Shaping a minibinder for an Alcanivorax polyketide cyclase

The starting design is a 69-residue, three-helix minibinder aimed at a polyketide cyclase from Alcanivorax. Every structure and change in binding described here is computed, not measured in the lab.

Target sequence: MYSLAASAIEIECNMAQAYTYASNLEYFSEWFPGVIAIASGNDIPHGNPGKIYHEIVQVPLRGRRRVRITVVQAESPHLQITEGNLPALLPRMEMRFTSLGAHRCTVEWRMYSRRSNGMSRFFILPLARRIMRRRAPHGLAALKALLEGG

Starting binder: SDITKEEFLELFYEAAERAKKEGDTPKFRRLVRKIIKALDDFEKNFDDPDARDEFFDDLEDLLDDFDNN

Predicted starting complex, target first:
């Protein structure tokens, strides 16, 4: 896989609370830059494998796109991994949570492209990486603000 | 925009140089010429989202044609 971004932040919030909020991707448009709208696509509860979302996102380098997101792995309250069906990037997002005490945790956010072959790795993915490396810290800062000040 | 016009152009020229190291063939040189022409046609409309979307549709077609032919 091609690494698009990796960012981490400390949040003065219980780890389980951070996981519950962040793993519910119906809230994703409230904190991550470029997410226009997102809604559940099936009846599986948030934070569980097989959960589907339909997202409208401002795709790096492009305009707005509809993306189906699937939760491919979830281990509450430590991990959620999602994959999107956007053909240009085939994005994979990984969120990892580590406790630093009863009222403090670290959230690590990583994004990859599953499309790492052919000439796109030279001409498309580096542009997407530049943009996502700027979005990721702003997204985590907004998540921190929401969880701490509510 | 998440990226400036200068950053955008810089990344394309850097990409061409990196890709050249994996094979500087006549086929690759034709790809680069087509990409540069598409960049020249697009550059004046860099801030127009519709023009940007069209440029990337054309670019993905060029890359796909190179990879599959």
């Amino acid at each position: 896989m091609y690494s698009l971004a990796a960012s981490a932040i400390e949040i003065e919030c219980n780890m389980a609370q951070a996981y519950t909020y962040a793993s519910n991707l119906e809230y994703f448009s409230e904190w991550f830059p470029g997410v226009i709208a997102i809604a559940s696509g099936n009846d599986i509860p948030h934070g569980n494998p097989g959960k589907i979302y339909h997202e409208i996102v401002q795709v790096p380098l492009r305009g707005r796109r509809r993306v189906r997101i699937t939760v491919v792995q979830a281990e509450s309250p430590h991990l959620q991994i999602t994959e999107g069906n956007l053909p240009a990037l085939l994005p994979r997002m990984e969120m990892r949570f580590t406790s630093l005490g009863a009222h403090r945790c670290t959230v690590e956010w990583r994004m990859y492209s599953r499309r790492s072959n052919g000439m796109s790795r030279f001409f498309i993915l580096p542009l997407a990486r530049r943009i996502m490396r700027r979005r990721a810290p702003h997204g985590l800062a907004a998540l921190k603000a929401l969880l701490e000040g509510g | 925009s998440d990226i400036t016009k200068e950053e955008f152009l810089e990344l394309f020229y850097e990409a061409a140089e990196r890709a050249k190291k994996e094979g500087d063939t006549p086929k690759f040189r034709r790809l680069v010429r087509k990409i540069i022409k598409a960049l020249d046609d697009f550059e004046k409309n860099f801030d127009d989202p519709d023009a940007r979307d069209e440029f990337f549709d054309d670019l993905e077609d060029l890359l796909d044609d190179f990879d599959n032919n």

The binder sits against a helical stretch of the target that displays the hydrophobic M119, F122, F123, I124, L127 and I131. Its first and third helices supply most of the packing, and the third also meets the target's L61. Around the edge, acidic binder residues pair with target arginines, including R62, R130, R134 and R135.

Each step swaps one or more binder residues in the incumbent, the best design so far.

Problem: The binder's D2 touches the target's I131, R134 and R135, while its F56 rests on L61, R62, I124 and L127. Is predicted binding gained or reduced with D2M+F56Y?

Solution: Greatly reduced, with no reliable pose, so the starting design stays. Methionine cannot keep the salt bridge to target R135, and tyrosine brings a hydroxyl into mostly oily surroundings. Either could be responsible.

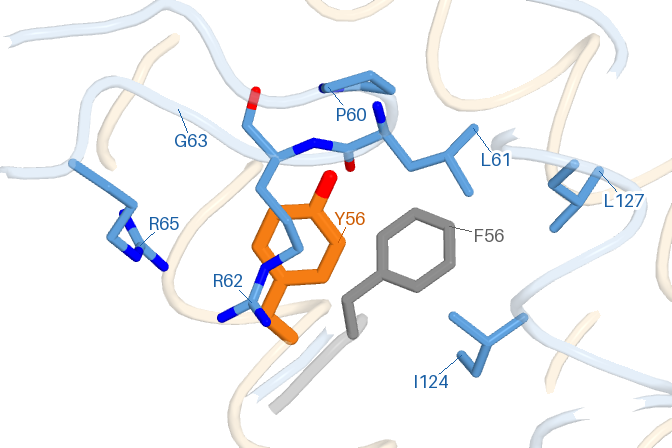
F56Y overlaid on the earlier pose near target L61, R62, I124 and L127, with the old side chain gray, the new one orange and target residues blue. These views use one predicted model apiece and draw its polar contacts as dashes; the text follows the consensus of the predictions, so the two can differ.

Problem: L59, in the binder's third helix, lies against target I124. Is the L59K variant a predicted improvement over the incumbent?

Solution: No, it's a large step backward, and the model cannot place it with confidence. Burying a charge beside a hydrocarbon side chain is probably too costly.

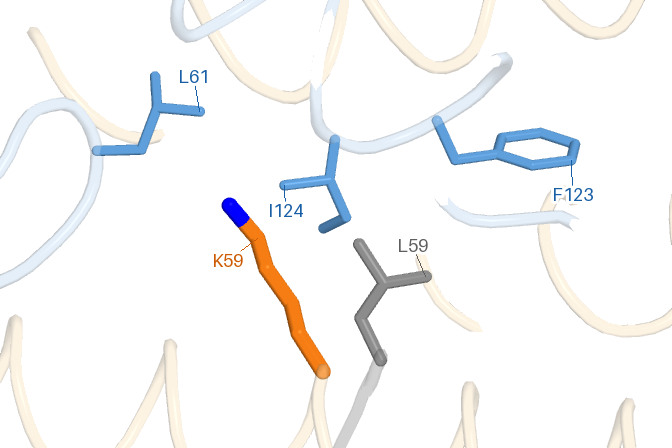
L59K overlaid on the earlier pose near target L61, F123 and I124.

Problem: The binder's F56 spans target L61, R62, I124 and L127. If F56M went in, would the modelled complex be more or less stable?

Solution: About equally stable, so the swap is not kept. Methionine loses I124 but holds the rest, suggesting that an aromatic ring is not essential here.

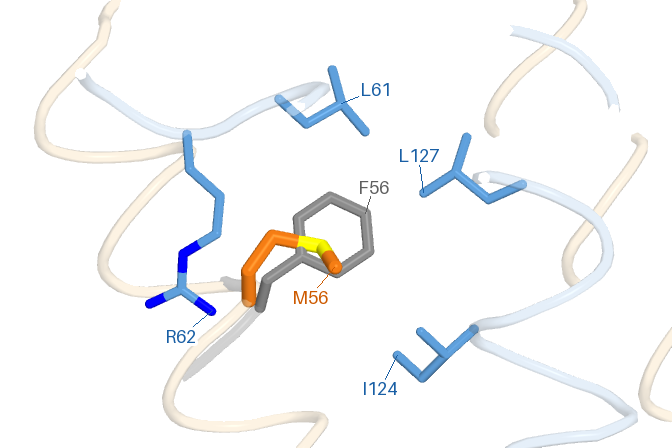
F56M with target L61, R62, I124 and L127.

Problem: The binder's I3 touches target I131, R18 touches F122, I35 touches F123, and F56 sits by L61 and L127. Predict the consequence of I3D+R18F+I35V+F56Y for target engagement.

Solution: Probably much weaker engagement; no convincing pose emerges and the variant is dropped. Aspartate puts a charge on a hydrophobic contact, and valine shortens another. Tyrosine at 56 is again suspect, but it has not been tried alone.

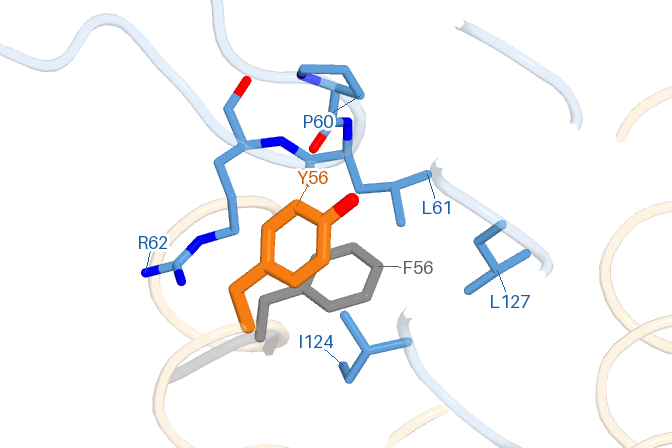
F56Y overlaid on the earlier pose near target L61, R62, I124 and L127.

Problem: The binder's A15 and A19 lie against target F122, with A15 also meeting F123. D2 pairs with target R135, and F56 covers L61 and L127. Is predicted binding gained or reduced with D2N+A15I+A19Y+F56L?

Solution: Sharply reduced, with the docking uncertain, so the incumbent stands. Bulky replacements for the alanines may crowd the target's rings, though the lost charge at 2 or the leucine at 56 could also matter.

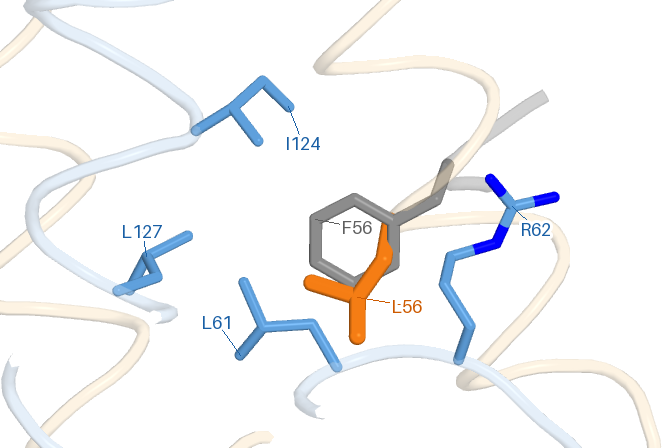
F56L overlaid on the earlier pose near target L61, R62, I124 and L127.

Problem: The binder's A16 touches target F123, and its F66 touches M119. Is A16G+F66K a predicted improvement?

Solution: No, it's on par and is set aside. Glycine only grazes F123, and lysine finds no lasting partner. The binder's F28 now meets target M119 and F122, perhaps offsetting those losses and the broken salt bridges to R121 and R62.

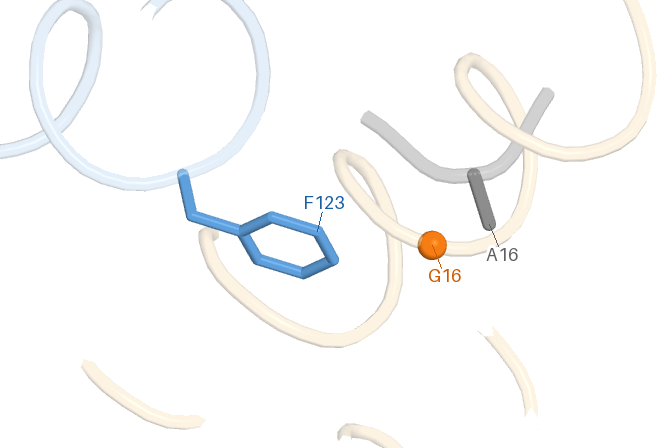
A16G with target F123.

Problem: Return to the binder's L59, against target I124. With L59E, would the modelled complex be more or less stable?

Solution: Far less stable, with no dependable pose, and the leucine stays. Both charges have now fared badly, even though the target is rich in arginine nearby. This position seems to need a nonpolar side chain.

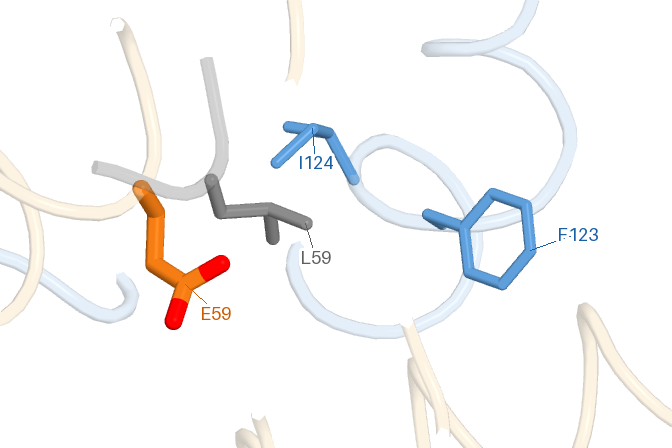
L59E overlaid on the earlier pose near target F123 and I124.

Problem: The binder's D2 pairs with target R135, E7 with R130 and R134, and E60 with R62 and R115. Its F12 rests on F123 and L127. Predict the consequence of D2T+E7D+F12V+E60D.

Solution: Probably much weaker engagement, and this poorly placed variant is discarded. Aspartate keeps glutamate's charge but has less reach, so several salt bridges may suffer along with the one threonine removes. Valine's share is unknown.

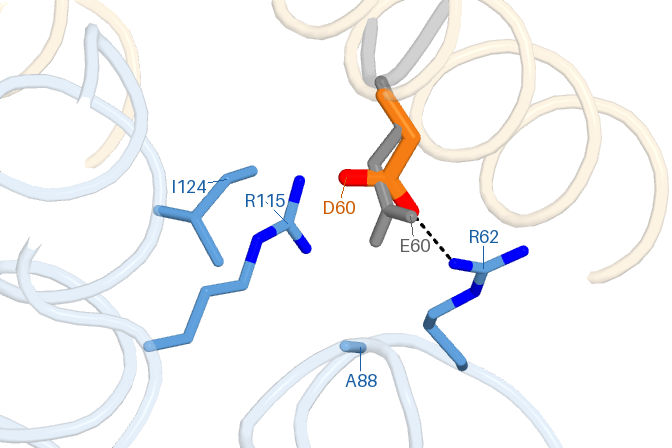
E60D with target R62, A88, R115 and I124.

Problem: The binder's F12, in the first helix, contacts target F123 and L127. Is predicted binding gained or reduced with F12M?

Solution: Gained, and this becomes the incumbent. Methionine merely brushes those residues. Elsewhere, binder D53 gains a hydrogen bond to the backbone of target G63, while binder R18 approaches the like-charged R129. These contacts do not clearly explain the gain; a flexible side chain may let the helices settle better.

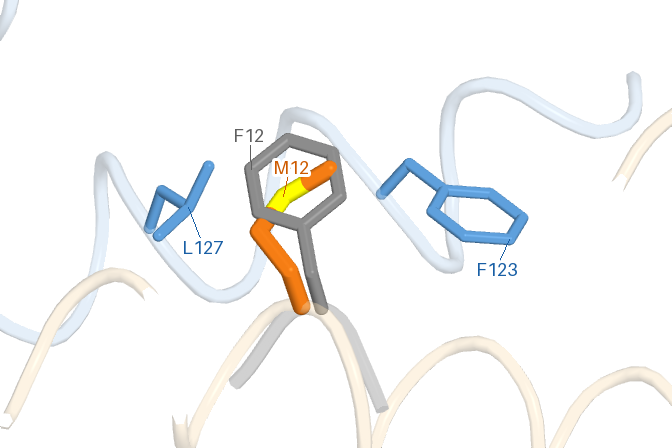
F12M with target F123 and L127.

Problem: The binder's D2 lies against target I131 and R135, pairs with the latter and makes a backbone hydrogen bond with R134. Its A16 touches F123. Is D2E+A16P a predicted improvement?

Solution: Yes, and both swaps carry forward. Glutamate keeps the salt bridge and hydrogen bond, and proline still touches F123. Binder R52 now bonds to the backbone of target L61, while the R129 clash of charges and the G63 bond disappear. A longer acid may suit this spot, but neither swap can claim the credit alone.

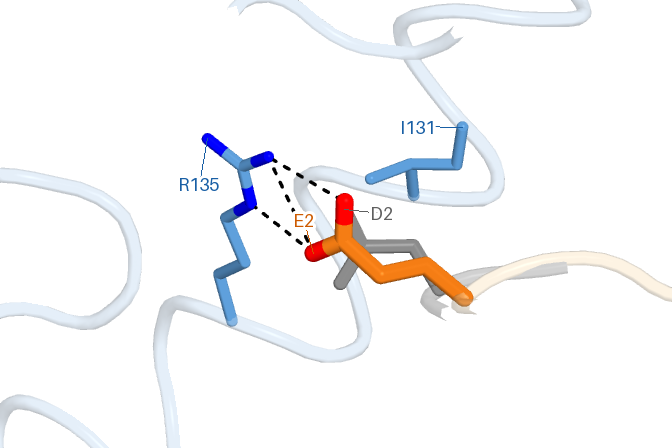
D2E with target I131 and R135.

Problem: The binder's R18 leans on target F122. If R18N went in, would the modelled complex be more or less stable?

Solution: About equally stable, so arginine remains. Asparagine also reaches F122, which suggests the positive charge contributes little.

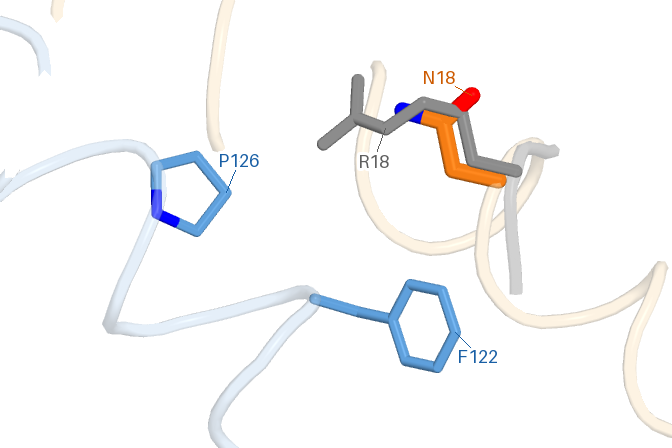
R18N with target F122 and P126.

Problem: The binder's F8 touches target L127, R52 bonds to the L61 backbone, L63 fits among M119, F123 and I124, and D67 lies by G118 and bonds to the M119 backbone. Predict the consequence of F8M+R52I+L63A+D67W.

Solution: Probably far weaker engagement, with no trustworthy pose, and nothing is kept. Alanine likely leaves a hollow in the hydrophobic patch, while the swaps at 52 and 67 remove side chains suited to those backbone bonds. Their effects cannot be separated.

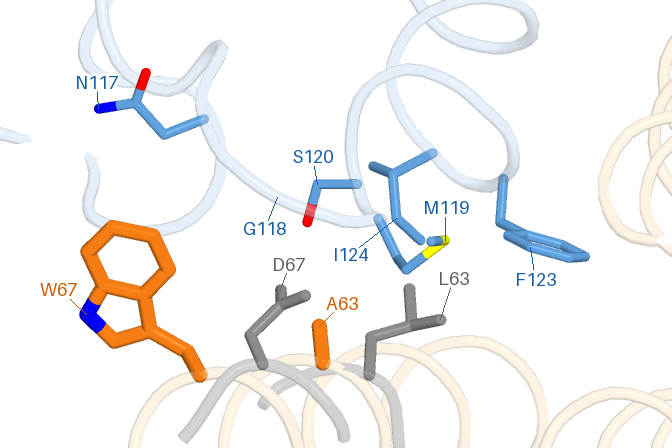
D67W and L63A overlaid on the earlier pose near target G118, M119, F123 and I124.

Problem: The binder's P16 sits against target F123. Is predicted binding gained or reduced with P16M?

Solution: Neither; it's essentially unchanged, and proline stays. Methionine keeps the F123 contact and binder M12 closes in on it, but binder E60 loses its salt bridge to target R62. Extra bulk appears to bring no net benefit.

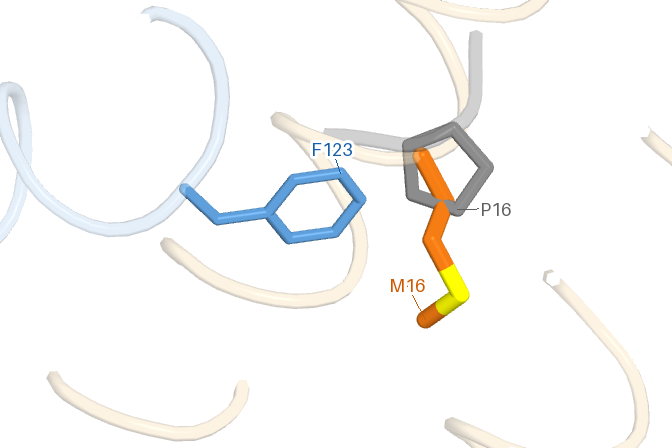
P16M with target F123.

Problem: The binder's E2 pairs with target R135, A15 touches F123, F46 skims L61, and R52 bonds to the L61 backbone. Is E2R+A15E+F46L+R52K a predicted improvement?

Solution: No, it's a major setback without a settled pose, and the incumbent holds. Arginine at 2 would face target arginines, and glutamate at 15 would press a charge against an aromatic ring. Both are plausible causes.

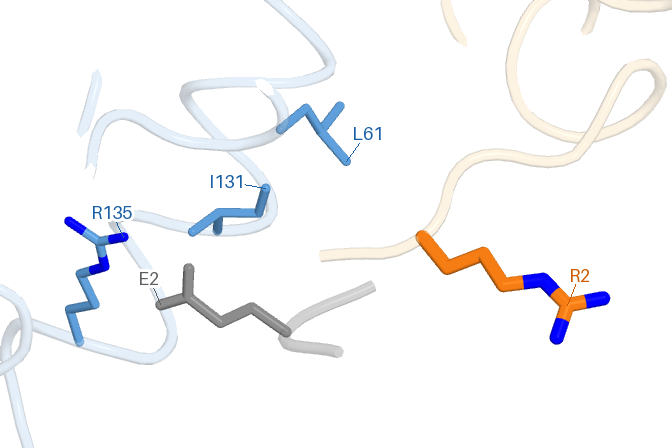
E2R overlaid on the earlier pose near target L61, I131 and R135.

Problem: The binder's E7 pairs with target R130 and R134, and its L11 rests on L127 and R130. With E7L+L11M, would the modelled complex be more or less stable?

Solution: Much less stable; the placement is doubtful and the pair is dropped. Losing the salt bridges seems the likelier cause, since methionine is a mild substitute for leucine.

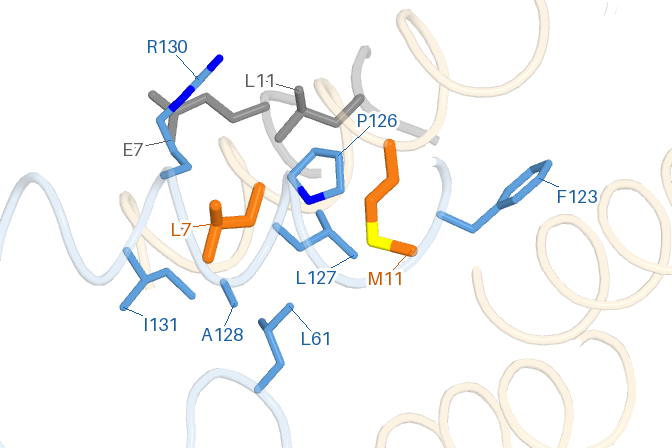
E7L and L11M overlaid on the earlier pose near target P126, L127, R130 and I131.

Problem: The binder's F8 touches target L127, A15 touches F123, and L63 meets M119, F123 and I124. Its E54 has no consistent target partner. Predict the consequence of F8V+A15G+E54K+L63I.

Solution: Probably stronger engagement, and all four swaps join the incumbent. Valine still reaches L127, glycine grazes F122 and F123, isoleucine adds target S120, and lysine stays out of the interface. Binder I3 gains L127, while M12 and L59 gain F123, although F56 loses I124. Smaller side chains may allow closer nesting, but no single swap is isolated.

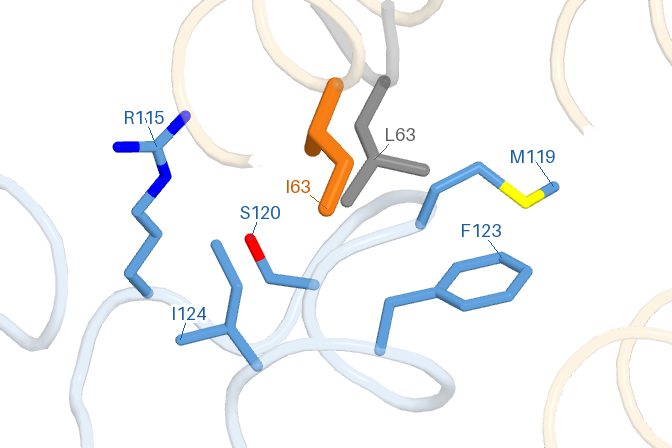
L63I with target M119, S120, F123 and I124.

Problem: The binder's P16 still touches target F123. Is predicted binding gained or reduced with P16A?

Solution: Gained, so the original alanine returns. It keeps the F123 contact, and binder D53 now lies against target R62. Alanine probably suits the helix better, as proline lacks the backbone hydrogen that helical bonding uses. This hints that the earlier D2E+A16P gain owed more to glutamate, though the surrounding sequence has since changed.

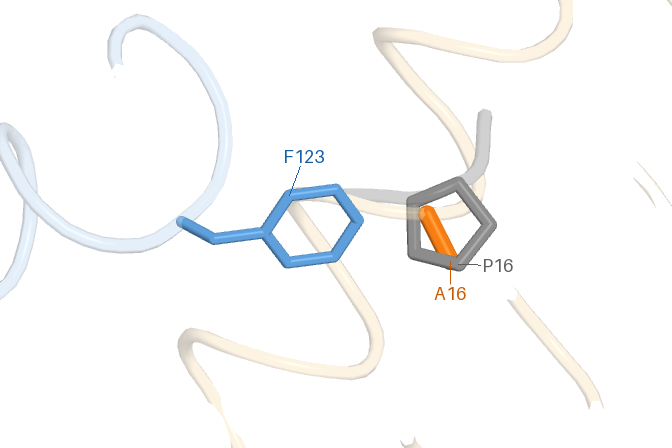
P16A with target F123.

That design is the overall best. It carries D2E+F8V+F12M+A15G+E54K+L63I, has a confidently modelled interface, and is predicted to bind far better than the start.

Final binder: SEITKEEVLELMYEGAERAKKEGDTPKFRRLVRKIIKALDDFEKNFDDPDARDKFFDDLEDLIDDFDNN

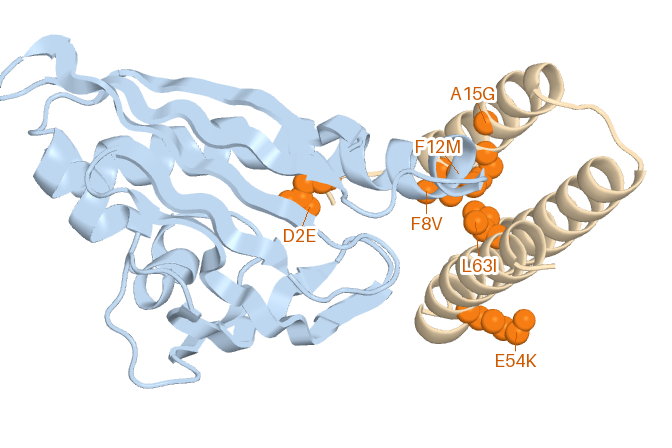
The final complex, with the target pale blue, the binder pale orange and side chains that differ from the start as orange spheres.

The predictions favor a close hydrophobic fit around the target's M119, F123, I124 and L127. The clearest requirement is a nonpolar residue at binder position 59, alongside leucine or isoleucine at 63 and phenylalanine or methionine at 56. The first helix does well with modest side chains: valine at 8, methionine at 12, glycine at 15 and alanine at 16. Positions 18 and 66 appear more forgiving.

Around that core, the predictions favor acids facing the target's arginines: binder E2 toward R135, E7 toward R130 and R134, and D53, D57 and E60 toward R62. Binder R52 and D67 add bonds to the target's backbone. Above all, avoid a charge at 59. On weaker evidence from combined swaps, also avoid removing or shortening those acids, tyrosine at 56, alanine at 63, and bulk or charge at 15.